# Design review of a minibinder against a Pseudonocardiaceae secreted protein

The target, a secreted protein or lipoprotein from Pseudonocardiaceae, or possibly one domain of it: MKKTTKLFALGGVLVAASACDRGPAPSTSPTETTSVAKLAELARTNAVAAYRGMWEGFADAGGTSDPESQLLDQYAAGVALDKLKRSLRSDREKVLVSKGKPILDPKASDAQPADVPTRVVITDCGDSTSWLKYRKDSELLADDVPGGRRLIKAAVDKQPDGTWKVSDYAVHEIGSC

The starting minibinder, 69 residues long: MKLLEKFIEKYPDADSYEAFYDPFTGDLTAERKDENGVIKFATIEELVSKEEAEKFLKAFKKYKEEKKK

Structure prediction before any mutation:
Amino acid sequence: MKKTTKLFALGGVLVAASACDRGPAPSTSPTETTSVAKLAELARTNAVAAYRGMWEGFADAGGTSDPESQLLDQYAAGVALDKLKRSLRSDREKVLVSKGKPILDPKASDAQPADVPTRVVITDCGDSTSWLKYRKDSELLADDVPGGRRLIKAAVDKQPDGTWKVSDYAVHEIGSC
Amino acid sequence: MKLLEKFIEKYPDADSYEAFYDPFTGDLTAERKDENGVIKFATIEELVSKEEAEKFLKAFKKYKEEKKK
């Protein structure tokens, strides 16, 4: 066993190791393939976290119906953020608040593009059974939207600063899942 | 008309979309997959009444059936 050269990047007599420009050719490295796979998995993990964070931040902001809550901007951008703010403004005008949060079971798509992931799609069956609206002043139940299970599809995009945020989503009809 | 004609004019591939009513926002929304399987969203109209949304969804279903022929 020659602990040659490689354990020792010290240059010794075996300078040939440093001149092995040709030596690197054998590294068709599983590491490069693994690195792409790791980026894709990180993208999916970040997308699920952003998706969950958006709904949790929205539910929290619904406790006071504050459309300017900083919790909204953390995990939502673009059209998704506009939808959340509009919903909260509507609730504020109606003097409504919400209590609870949805129960989520999100599934992430493959990240796209695979080599430089910028988008993951979430498919979820969100359950709003215990996530209801109330009159702020009387605390009486005021929810006119049936709680239950609805299919949700969301696009989660990598932002210019490298964070991941939900850019848009669609909530389907009750019982769609 | 109305929302359907507006949507068809704005989106040449309108018949490739599925449309839904979001009761939390009052939005008529649409989604499709492009040729790479990537989901695309569109907002057909904001703050639509449930009654108006039902009219649109019925007309849109009929439009898609006619396009299929």

The site combined a stretch of target strands, including K153 to A155 and D168 to V171, with loop residues V145 and H172 and a helix carrying K83 and R86. The binder met this mix of charged and nonpolar surface with three strands and adjoining loops. All structures and outcomes here came from computation, and none was measured in an experiment. Each step made one swap in the parent, meaning the best design up to that point.

Step 1. The swap F20T, on the binder's first strand, replaced a phenylalanine that lay against target H172. It was expected to hurt, and the parent was kept. The variant could not be placed on the target with confidence. Threonine is short and partly polar, so it probably could not supply the nonpolar surface that had covered the histidine.

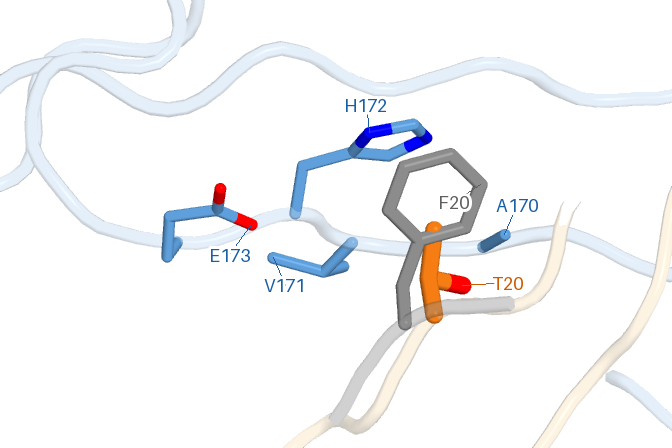
F20T beside target A170, V171, H172 and E173, with the old side chain in gray, the new one in orange and target residues in blue. Throughout, dashed lines are the polar contacts of just the one model drawn; some don't hold up in repeat predictions, and the text doesn't count them.

Step 2. On the second strand, T29F put an aromatic ring in place of a threonine that only grazed target K83 and A170. The change was expected to hurt and was dropped. No reliable bound arrangement emerged. A light contact need not mean spare room, and the space here may have been too tight for a ring.

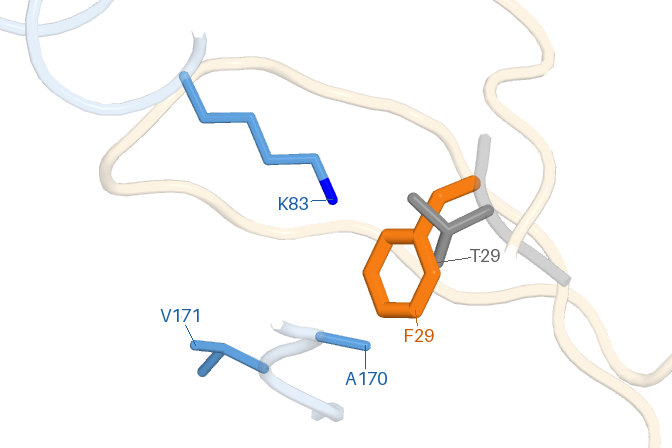
T29F with target K83, A170 and V171.

Step 3. I39V trimmed a third-strand isoleucine that touched target V121 and K153 and made a backbone hydrogen bond to target R119. Little effect was expected, so I39 stayed. Valine kept the hydrogen bond and the V121 contact but no longer reached K153, which suggested that this bit of packing contributed little.

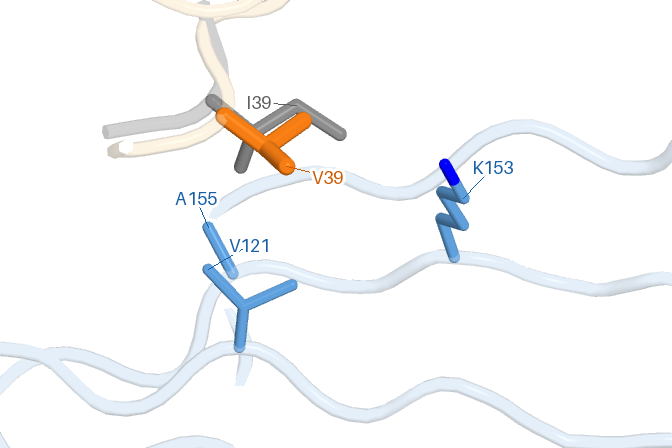
I39V near target V121, K153 and A155.

Step 4. F24Y added a hydroxyl to a ring that sat in the loop between the binder's first two strands, resting on target V145 and V171. This swap was expected to help, and the variant became the parent. Y24 kept both contacts and gained a hydrogen bond to target S128, along with a backbone hydrogen bond to target S87. In this parent, the benefit may have come from adding polar contacts without giving up the ring's packing.

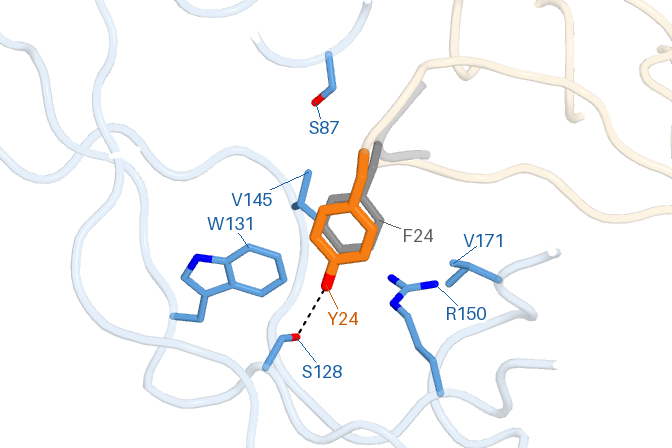
F24Y among target S87, S128, W131, V145, R150 and V171.

Step 5. T29Q placed a longer, flexible polar side chain where the binder's threonine brushed target K83 and A170. Glutamine was expected to hurt, leaving the parent as it was. The modelled complex was too uncertain to read contacts from. Since both an aromatic and a polar replacement had fared worse, size seemed a likelier cause than polarity.

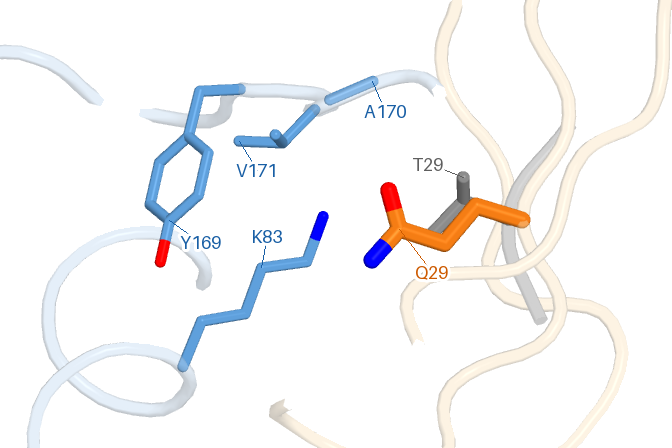
T29Q with target K83, Y169, A170 and V171.

Step 6. F20W enlarged the first-strand ring that leaned on target H172. The swap was expected to hurt badly, and F20 was retained. No dependable placement of the binder was found. The fused rings of tryptophan may have been too bulky to fit beside the histidine, whereas threonine had perhaps offered too little to cover it.

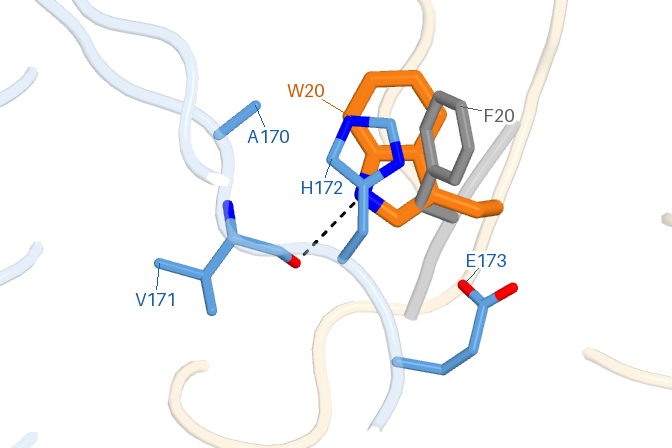
F20W next to target A170, V171, H172 and E173.

Step 7. D22W exchanged a first-strand aspartate, whose only partner was target V171, for tryptophan. It was expected to help greatly and was carried forward with Y24. W22 still touched V171 and also reached target W55, W131, R150 and Y169. A large ring system probably suited this aromatic pocket far better than a small charged group, which is costly to strip of water. The binder's Y24 changed partners too: it lost its contacts with target S87, S128 and V145, settled against F58 and formed hydrogen bonds to S98 and W131. Some of the gain may have come from that rearrangement.

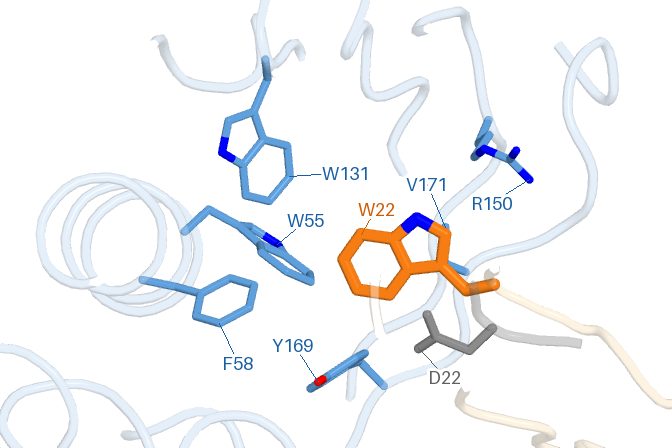
D22W among target W55, F58, W131, R150, Y169 and V171.

Step 8. G26K gave a long, positive side chain to a second-strand position where glycine had no consistent target contact. It was expected neither to help nor to hurt, and glycine remained. The lysine came close to the like charge of target K94. Both side chains are flexible and may have stayed in water, softening any repulsion.

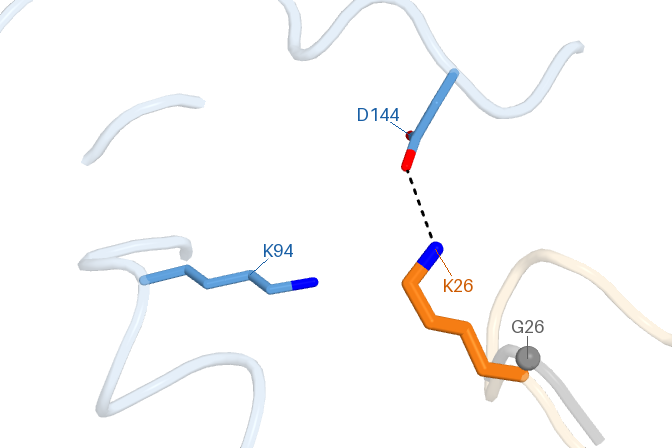
G26K with target K94 and D144.

Step 9. In the loop after the binder's third strand, E46Y replaced a glutamate that lay against target R86 and formed a salt bridge with it. The tyrosine was expected to help, and it joined W22 and Y24 in the parent. The salt bridge was gone, but Y46 rested on both K83 and R86 of the target helix. Lysine and arginine have long hydrocarbon stems that can support a ring, and this broader packing plausibly outweighed the lost charge pair.

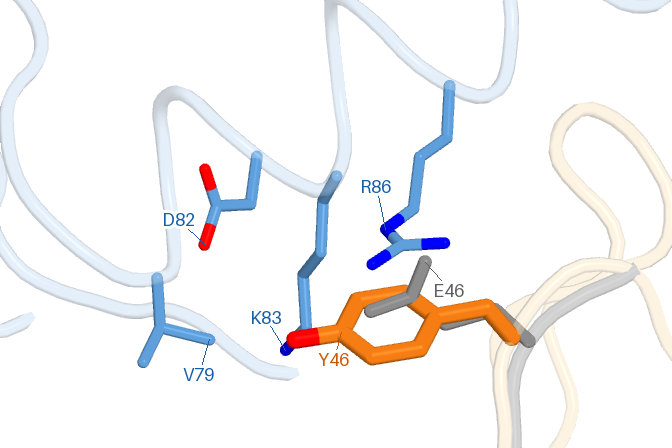
E46Y alongside target V79, D82, K83 and R86.

Step 10. F20Y added a hydroxyl to the binder ring covering target H172. No real change was expected, and the parent kept phenylalanine. Y20 made the same contact, with no new hydrogen bond. The ring apparently did the same job in both residues.

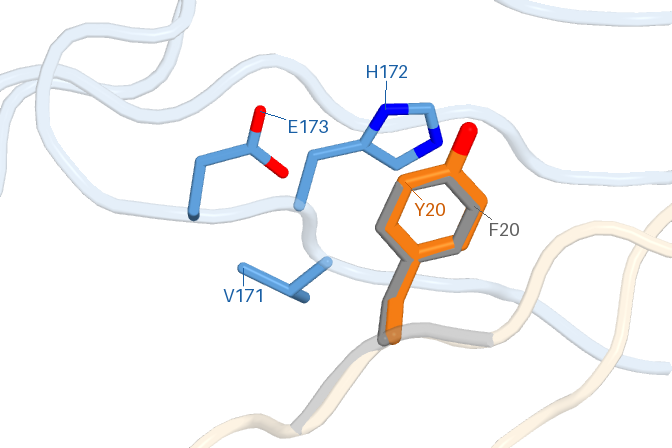
F20Y beside target V171, H172 and E173.

Step 11. Y24F returned the binder's loop residue to phenylalanine. By then the tyrosine touched target F58, W131 and K133, with hydrogen bonds to S98 and W131 and a backbone hydrogen bond to K133. The reversal was expected to make little difference, so Y24 stayed. F24 lost the bonds to S98 and W131 but kept the packing and the backbone bond, and it also touched target V145. Elsewhere, binder Y46 picked up target D82. These contacts may have offset the loss, or the hydroxyl may have mattered less once W22 was present and the ring had new partners.

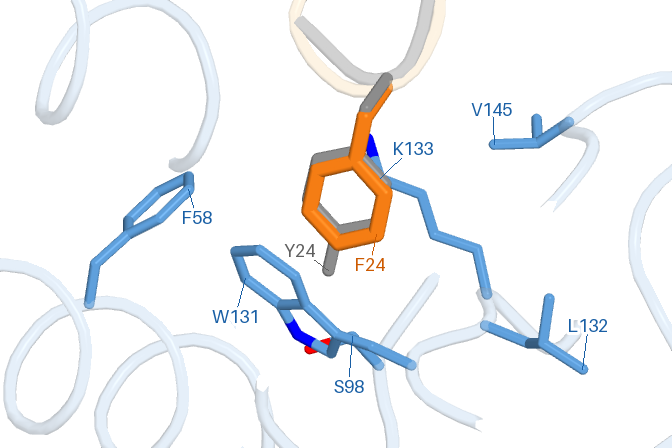
Y24F among target F58, S98, W131, L132, K133 and V145.

Step 12. F20L traded the first-strand ring on target H172 for an aliphatic side chain. The expected effect was neutral, and the swap was not adopted. Leucine still lay against H172, and binder Y46 again gained a contact with target D82. Position 20 therefore seemed to need moderate nonpolar bulk more than aromaticity, although threonine and tryptophan had been tried in earlier, possibly less forgiving parents.

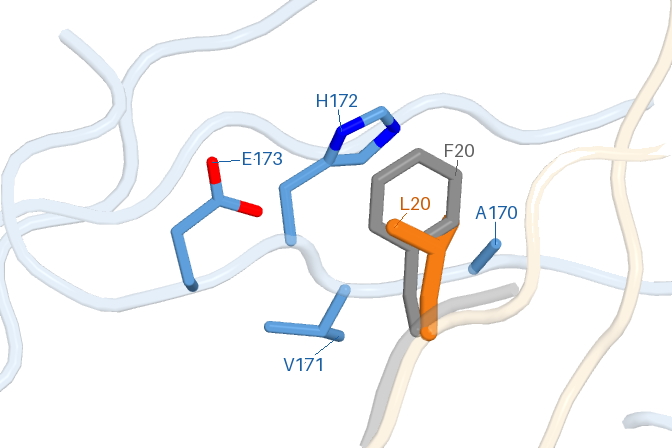
F20L with target A170, V171, H172 and E173.

Step 13. K55E reversed a charge on the binder's second helix, where the lysine had no lasting contact with the target. Predicted binding stayed about level, and the parent was unchanged. Glutamate found no partner either, probably because the position lay too far from the site. The contact between binder Y46 and target D82 appeared here as well, without evident benefit.

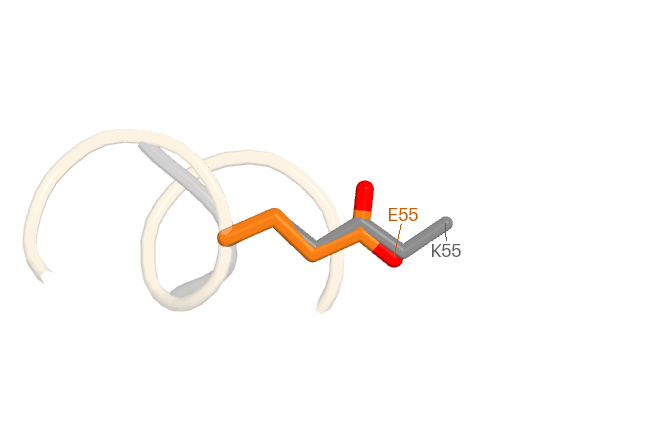
K55E, with no target residue near enough to be drawn.

Step 14. F41W enlarged a third-strand ring that spanned target K153, A154, D168, Y169 and A170. Neither help nor harm was expected, so F41 was kept. Tryptophan held those contacts and added target A155, while binder I39 lost its packing against target V121 and K153. The larger ring may have gained surface only at its neighbour's expense.

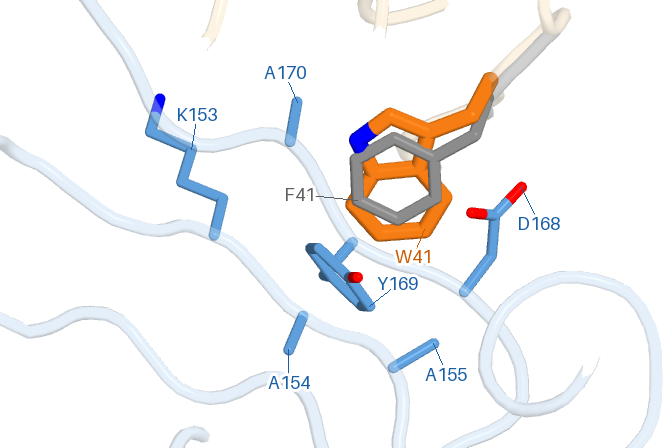
F41W with target K153, A154, A155, D168, Y169 and A170.

Step 15. I39L moved the branch point of the third-strand side chain that touched target V121 and K153. Binding was expected to remain much the same, and isoleucine stayed. Leucine reached both residues, and binder E31 gained a salt bridge with target K153 that brought no clear advantage. Together with the valine result, this pointed to a position tolerant of different aliphatic shapes.

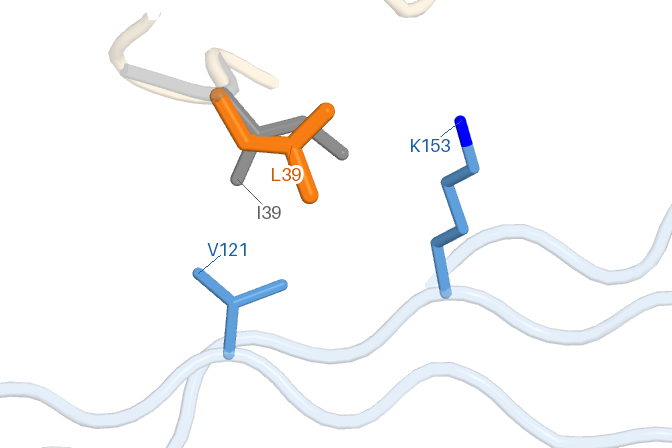
I39L near target V121 and K153.

The best design overall was the parent made in step 9, carrying D22W, F24Y and E46Y: MKLLEKFIEKYPDADSYEAFYWPYTGDLTAERKDENGVIKFATIEYLVSKEEAEKFLKAFKKYKEEKKK

It was predicted to bind far better than the starting design, and its interface was modelled with confidence.

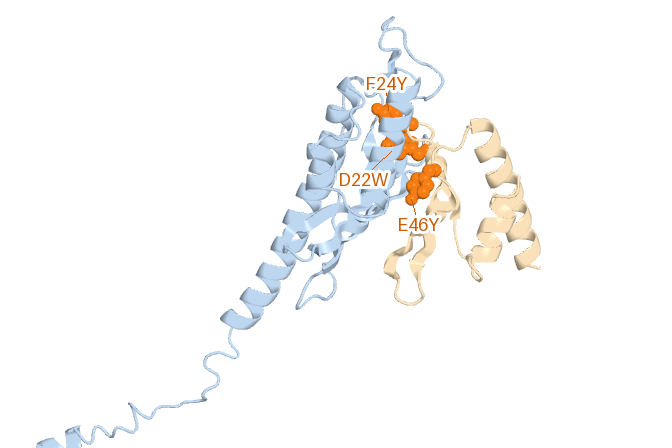
The whole final complex, with the target in pale blue, the binder in pale orange and the side chains that differ from the start as orange spheres.

Above all, the predictions favored tryptophan at binder position 22, in the pocket formed by target W55, W131, R150, Y169 and V171. Beside it they favored a ring at position 24, against target F58, W131 and K133, where tyrosine and phenylalanine served about equally in the final setting. At position 46 they preferred a tyrosine lying on target K83 and R86 to a glutamate salt bridge, so this basic patch did not require an acid there.

Along the binder's strands, the predictions accepted phenylalanine, tyrosine or leucine at position 20 against target H172, and isoleucine, valine or leucine at 39 against target V121. Phenylalanine or tryptophan suited position 41, across the target strands bearing K153 and Y169. Threonine was favored at 29, where in the final model it formed a hydrogen bond to target K83 and touched A170. The swaps to avoid, at least in the parents where they were tried, were threonine and especially tryptophan at 20, and the larger phenylalanine or glutamine at 29. Adding a positive charge at 26 or reversing the charge at 55 offered no predicted gain.